Researcher: The target is a polymerase nucleotidyl transferase domain-containing protein from Rhodospirillales: MHVDKVLPDELLKPLVSALAPKRVILFGSRARGDAHPDSDWDLLVILDDDAPPERLGWRARHEARKGFHRAVDIVACRESAFRARRDIAGTLPFAADSEGIVVYERE

The starting nanobody, numbered sequentially along its chain, is: EVQLVESGGGLVQTGGSLRLSCTASGSISSFNVMGWYRQVPGTQYELVAGITSKGITNYEDSVKGRFTISRDNAKNTLYLQMNSLKPEDTGMYYCAGTIKGRPVRSWGQGTQVTVSS

Here is the predicted structure of the unmutated complex.
Amino acid sequence: MHVDKVLPDELLKPLVSALAPKRVILFGSRARGDAHPDSDWDLLVILDDDAPPERLGWRARHEARKGFHRAVDIVACRESAFRARRDIAGTLPFAADSEGIVVYERE
Amino acid sequence: EVQLVESGGGLVQTGGSLRLSCTASGSISSFNVMGWYRQVPGTQYELVAGITSKGITNYEDSVKGRFTISRDNAKNTLYLQMNSLKPEDTGMYYCAGTIKGRPVRSWGQGTQVTVSS
């Protein structure tokens, strides 16, 4: 039996440094195992409820991915928002909870 | 470390059926996604069917309607029921999955399925 990492460190490390997330979840085709080489990396970033509002904005996500040269989609939400929506079909938290792989979790 | 062990492969005629089993050494309920993959030697692995912890299933187009994935948490077992088998279904079948909080996908050693004309 073997194992393989599902997220490259060159994406994860800058993202954690820029966003200081509580958790990062990979979802979509790469989490399901049916991605092809050109598929996007779909990431849900869960922040502390007390994170500053600007950390949820597009500039923060841009800074987090700006050194990564492949297609990546980053969506951020507060932990309370994740918990409120994880059971609602059609939302990103539901998709992440159903098929996602936690690739980073803070103590 | 969780180990995955496949069984139930074999030789079967076209139109026949097989049921593959995948047993985990730990609790299967800790896997958020599990699936069956197949490979003809020298090719890439192909996802055949997947199932999430919430029971949402996904199937490769060529097996839809013929194959059914299911999981039994009480028996720590993932199943693939394969009906109406065709020679193109021949290959090594692997069970694979991810445990919540672990950023790796774990793989079994495989079970051979051979479908004769």

Modeller: Every structure and outcome here is a computed prediction, not a laboratory measurement.

Researcher: Is K54R/K100Y/R102K a gain, a loss or neutral for binding?

Modeller: A large predicted loss. In CDR2, K54 originally forms salt bridges with target D87 and D97, while K100 and R102 in CDR3 contribute little contact. The variant has no reliable pose, so the cause is unclear.

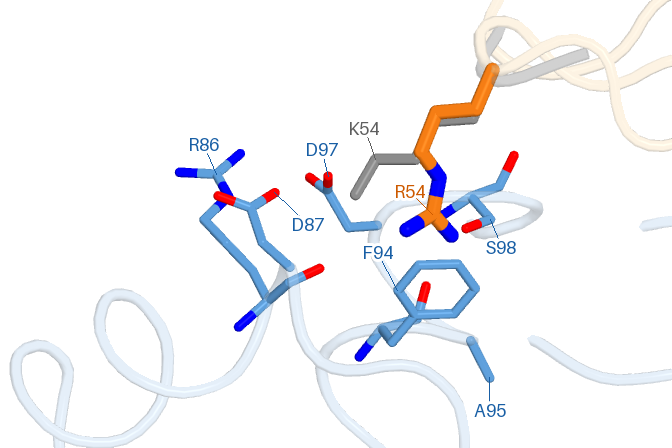
K54R laid onto the earlier pose near target R86, D87 and D97, with the old side chain gray, the new one orange and target residues blue. The close-ups each come from a single predicted structure, whose polar contacts are dashed; the text follows the consensus of the predictions, so the two can differ.

Researcher: How would you characterise binding with V33R/I56Y/K100Y?

Modeller: Severely impaired, by prediction. In the starting design, V33 in CDR1 rests against target E99, and I56 in CDR2 grazes target F94 and S98. The variant cannot be placed with confidence, leaving no new contacts to explain the drop.

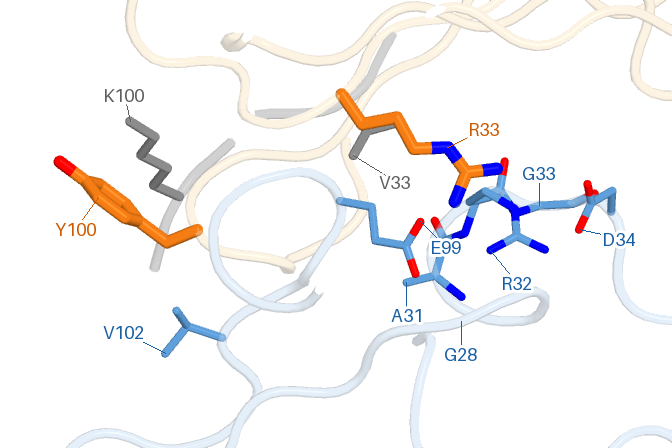
V33R and K100Y laid onto the earlier pose, with target A31, E99 and V102.

Researcher: What is your verdict on V33Y/R102K/V104P?

Modeller: Very unfavourable; predicted binding falls sharply. V104 in CDR3 lies along target strand residues V3, D4 and K5. Proline restricts the backbone and might disturb that pairing, but the pose is uncertain and the other replacements could matter too.

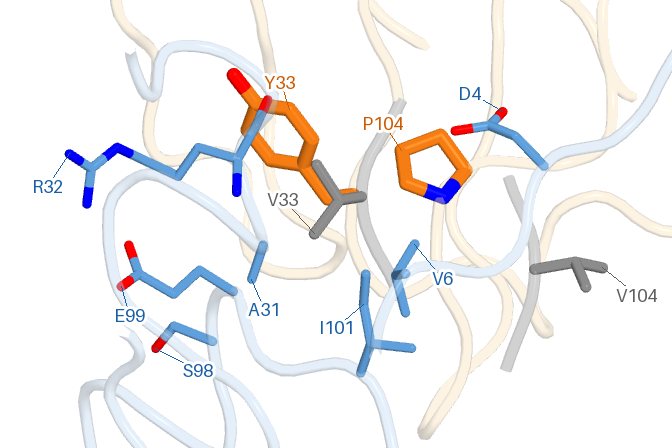
V104P and V33Y laid onto the earlier pose, with target D4, V6 and E99.

Researcher: Would N32H/V33R/V104L/S106F give a stronger or weaker binder?

Modeller: Stronger, as modelled, and it becomes the working design. In CDR1, H32 retains asparagine's hydrogen bond to the target G100 backbone and adds packing against target I101. R33 reaches further than valine, hydrogen bonding to the backbone of target A31 and E99.

In CDR3, L104 keeps contact with target V3 and K5, and F106 covers target M1 and V3, which serine only brushed. Binder contacts with target D34 are lost. Better nonpolar coverage and backbone bonding plausibly outweigh that, though no single replacement can take the credit.

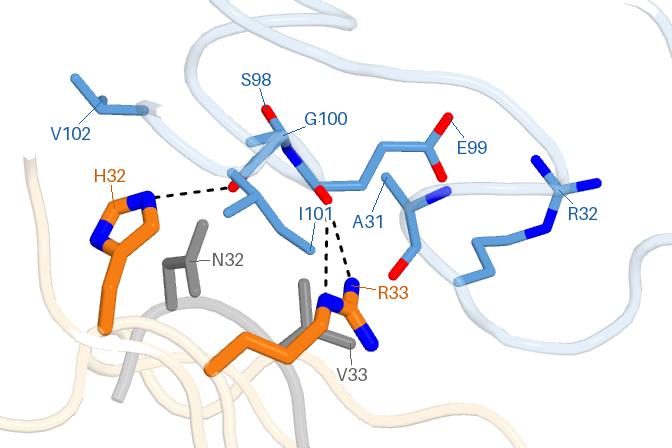
V33R and N32H beside target A31, E99, G100 and I101.

Researcher: Gain, loss or neutral for K100Y alone?

Modeller: A predicted gain, carried into the working design. Lysine here just leans on target V102. Tyrosine keeps that contact, packs against target E105 and hydrogen bonds to target R23 and E105. A ring with a polar tip seems suited to this mixed nonpolar and charged patch, although K100Y also featured in the earlier losing combinations.

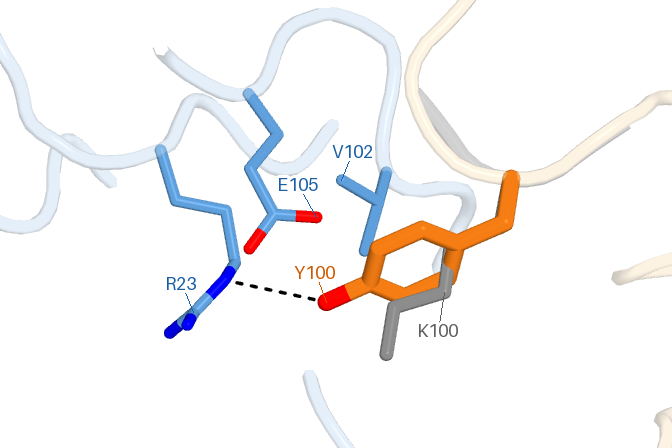
K100Y with target R23, V102 and E105.

Researcher: What happens to binding with I56K/N58E/G101W?

Modeller: It is predicted to be badly impaired. In CDR2, K56 gives up most of isoleucine's contact with target S98, and E58 brings negative charge near target D34. In CDR3, W101 loses glycine's backbone hydrogen bond to target V102, and binder H32 loses its hold on target I101 and V102. Both repulsion and disrupted strand pairing could contribute.

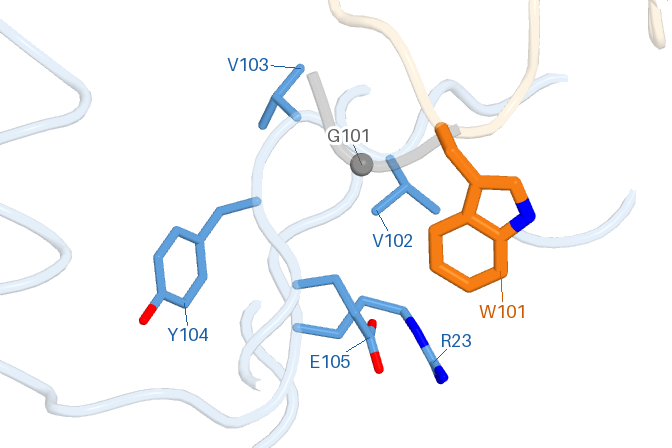
G101W beside target V102, Y104 and E105.

Researcher: How do you judge K54I/Y100R/G101N?

Modeller: Strongly unfavourable for predicted binding. It removes the K54 charge that pairs with target D97, the Y100 ring and the flexibility of G101. No dependable pose emerges to show which matters most.

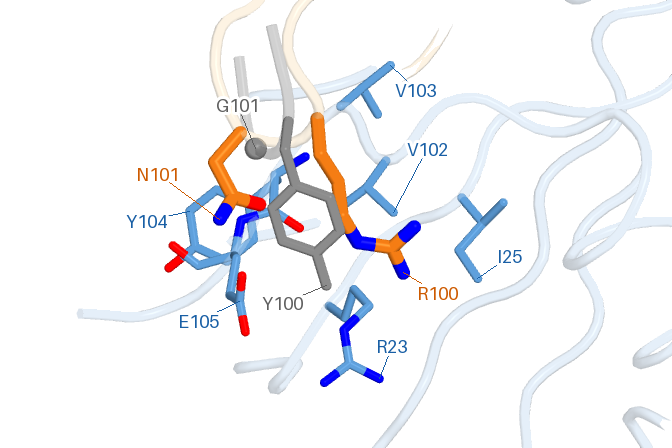
Y100R and G101N laid onto the earlier pose, with target R23, V102 and E105.

Researcher: Stronger or weaker with R33K/T98I/Y100I?

Modeller: Much weaker, by prediction, with no trustworthy pose. Lysine keeps the charge of R33 but lacks its branched hydrogen-bonding group, and isoleucine cannot make the Y100 bonds to target R23 and E105. Either might hurt, as might altering CDR3's T98, which rests on target I101.

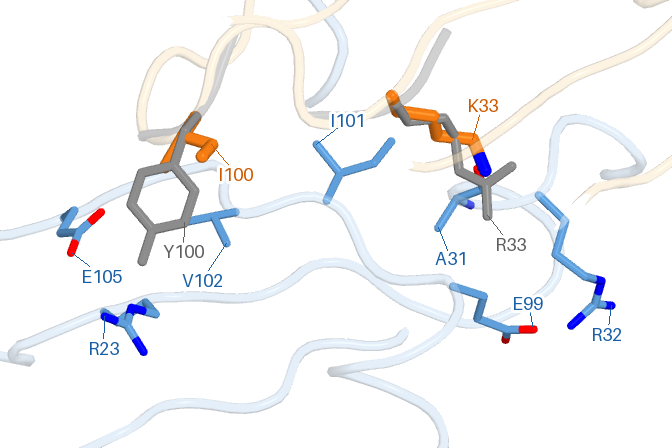
R33K and Y100I with target R23, A31, E99 and E105.

Researcher: Which label fits Y100M/P103Y/L104A?

Modeller: A large predicted loss. Methionine lacks tyrosine's hydroxyl, alanine offers less to target V3 and K5, and a bulky ring replaces the proline nestled against target L12 and V103. The pose is unresolved, so these are only possible causes.

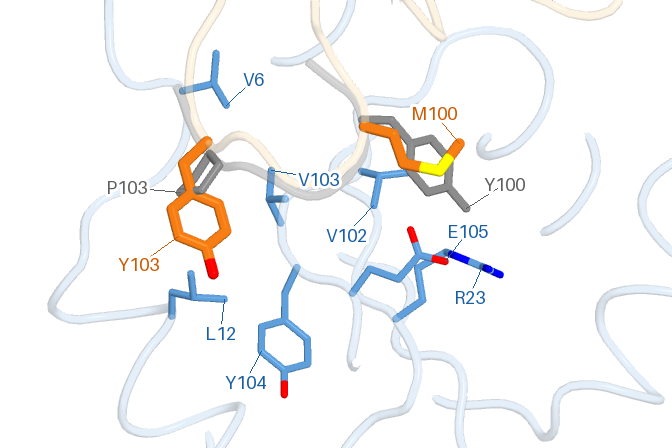
P103Y and Y100M with target L12, R23, V103 and E105.

Researcher: How would you describe the outcome of T52G/I56Y/P103V?

Modeller: Improved predicted binding, making this the working design. Y56 extends isoleucine's contact with target S98 to target F94. Binder V103 preserves the backbone bond to target V6 and the packing against target V103, trading target L12 for K5. CDR2 position 52 makes little contact before or after.

Aromatic packing and valine's preference for strands may both help. All the replacements of the losing V33R/I56Y/K100Y variant are now present, which suggests that their value depends on the surrounding sequence.

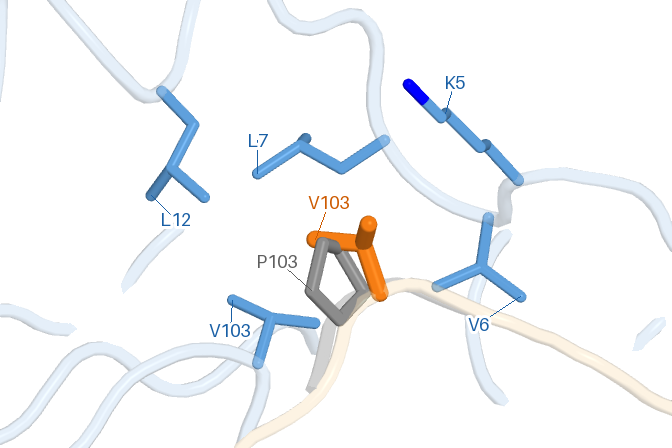
P103V among target K5, V6, L12 and V103.

Researcher: Your verdict on R33Y?

Modeller: Very unfavourable; modelled binding drops steeply. Tyrosine still lies against target I101 but loses arginine's hydrogen bonds to the A31 and E99 backbone. As this is the only replacement, those bonds probably matter, and the contacts gained elsewhere do not appear to compensate.

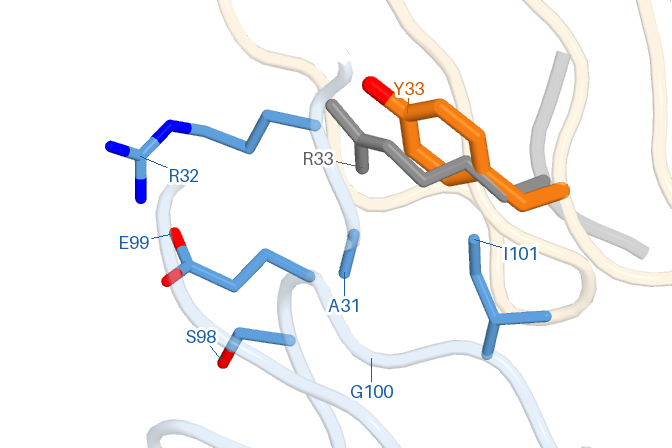
R33Y beside target A31, E99 and I101.

Researcher: Does G101L/L104S/F106Q strengthen or weaken the binder?

Modeller: It weakens predicted binding considerably. L101 keeps the backbone bond to target V102 and adds contact with target Y104 and E105, but neighbouring binder Y100 loses its bond to target R23 and its packing against E105. The polar S104 and Q106 only skim target V3. Crowding near Y100 and lost nonpolar cover are both plausible causes.

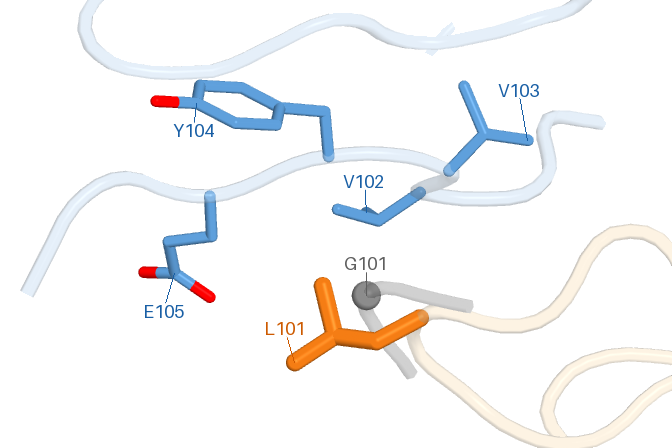
G101L with target V102, Y104 and E105.

Researcher: Is N58V/I99Y/Y100F/G101L a gain or a loss?

Modeller: A heavy predicted loss. Phenylalanine lacks the Y100 hydroxyl, and both flanking CDR3 residues grow, including I99, which hardly meets target V102. The N58 side chain that touches target R32 changes too. Without a credible pose, these effects cannot be separated.

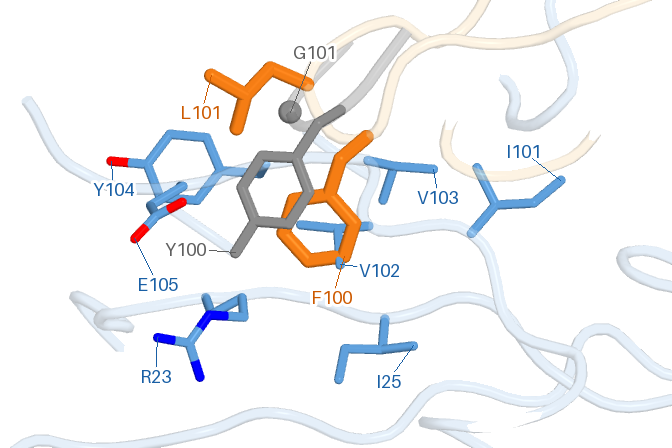
Y100F and G101L laid onto the earlier pose, with target R23, V102 and E105.

Researcher: How does binding respond to K54H?

Modeller: It is essentially unchanged in the prediction, and the working design keeps lysine. K54 forms a salt bridge with target D97 but also sits near the positive target R86. Histidine scarcely reaches either, so losing an attraction and a repulsion may roughly cancel.

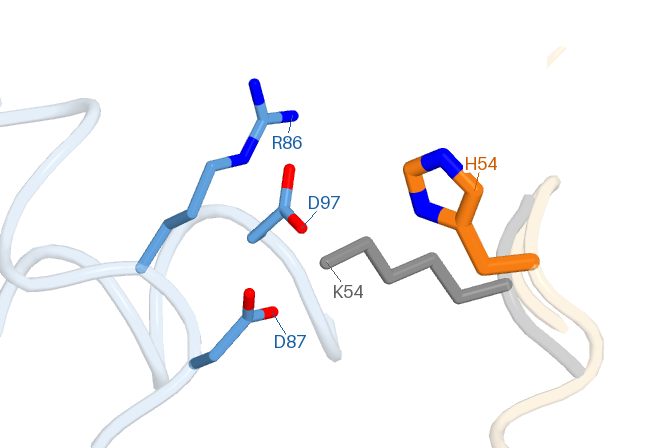
K54H near target R86, D87 and D97.

Researcher: What verdict does K54H/I99F/Y100A/G101F get?

Modeller: Highly unfavourable for predicted binding. H54 touches target D97 and is neutral alone, which points towards CDR3. F99 finds no steady partner, and A100 loses the bonds to target R23 and E105. F101 keeps its backbone bond and packs against target V102 and E105, apparently without making up for the tyrosine.

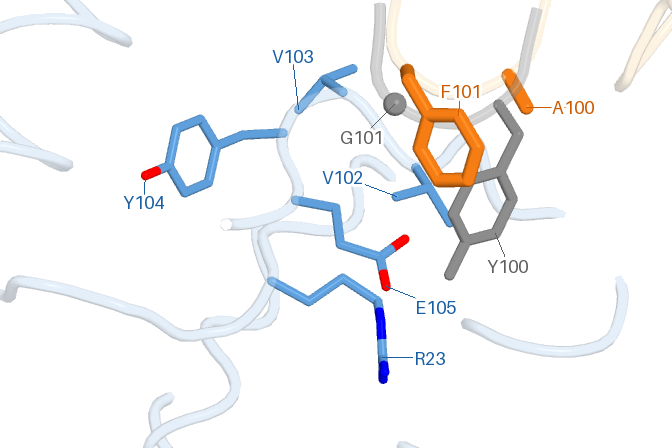
G101F and Y100A with target R23, V102 and E105.

Researcher: Would L104R be stronger or weaker?

Modeller: Weaker, as predicted. Leucine contacts both target V3 and K5, whereas arginine retains only V3. Its positive charge probably makes it a poor partner for that lysine.

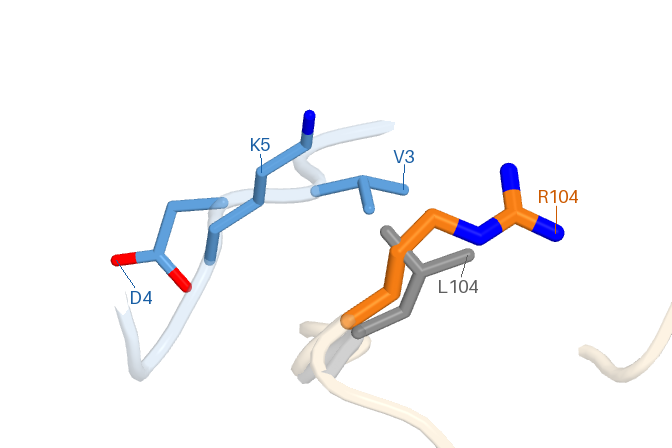
L104R beside target V3, D4 and K5.

Researcher: Which design is best overall, and what does this target want?

Modeller: The best carries N32H/V33R/T52G/I56Y/K100Y/P103V/V104L/S106F, with a confident modelled interface and far better predicted binding than the start: EVQLVESGGGLVQTGGSLRLSCTASGSISSFHRMGWYRQVPGTQYELVAGIGSKGYTNYEDSVKGRFTISRDNAKNTLYLQMNSLKPEDTGMYYCAGTIYGRVLRFWGQGTQVTVSS

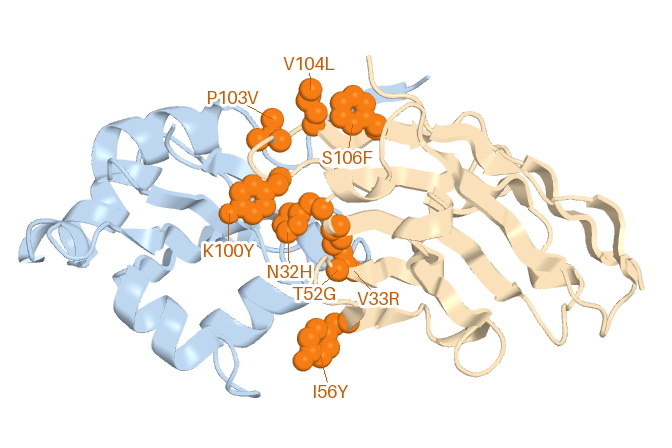
The final complex, with the target pale blue, the binder pale orange and side chains that differ from the start as orange spheres.

Modeller: The predictions favour backbone pairing with the target's strands: binder V103, R105 and W107 bond to target V6, D4 and H2, and binder G101 to target V102. Around this, they favour nonpolar side chains at binder 104 and 106 over target V3, and R105 paired with target D4.

The best-supported side chains are binder R33, bonding to the backbone of target A31 and E99, and binder Y100, bridging target R23 and E105. Binder H32 against target I101 and V102, and Y56 against target F94, fit well but arrive only in combinations. Binder position 54 tolerates lysine or histidine.

The predictions disfavour tyrosine at binder 33 and arginine at 104. With less certainty, since the evidence comes from combined replacements, they also argue against replacing Y100, enlarging G101, shrinking 104, making 106 polar or placing an acid at 58 near target D34.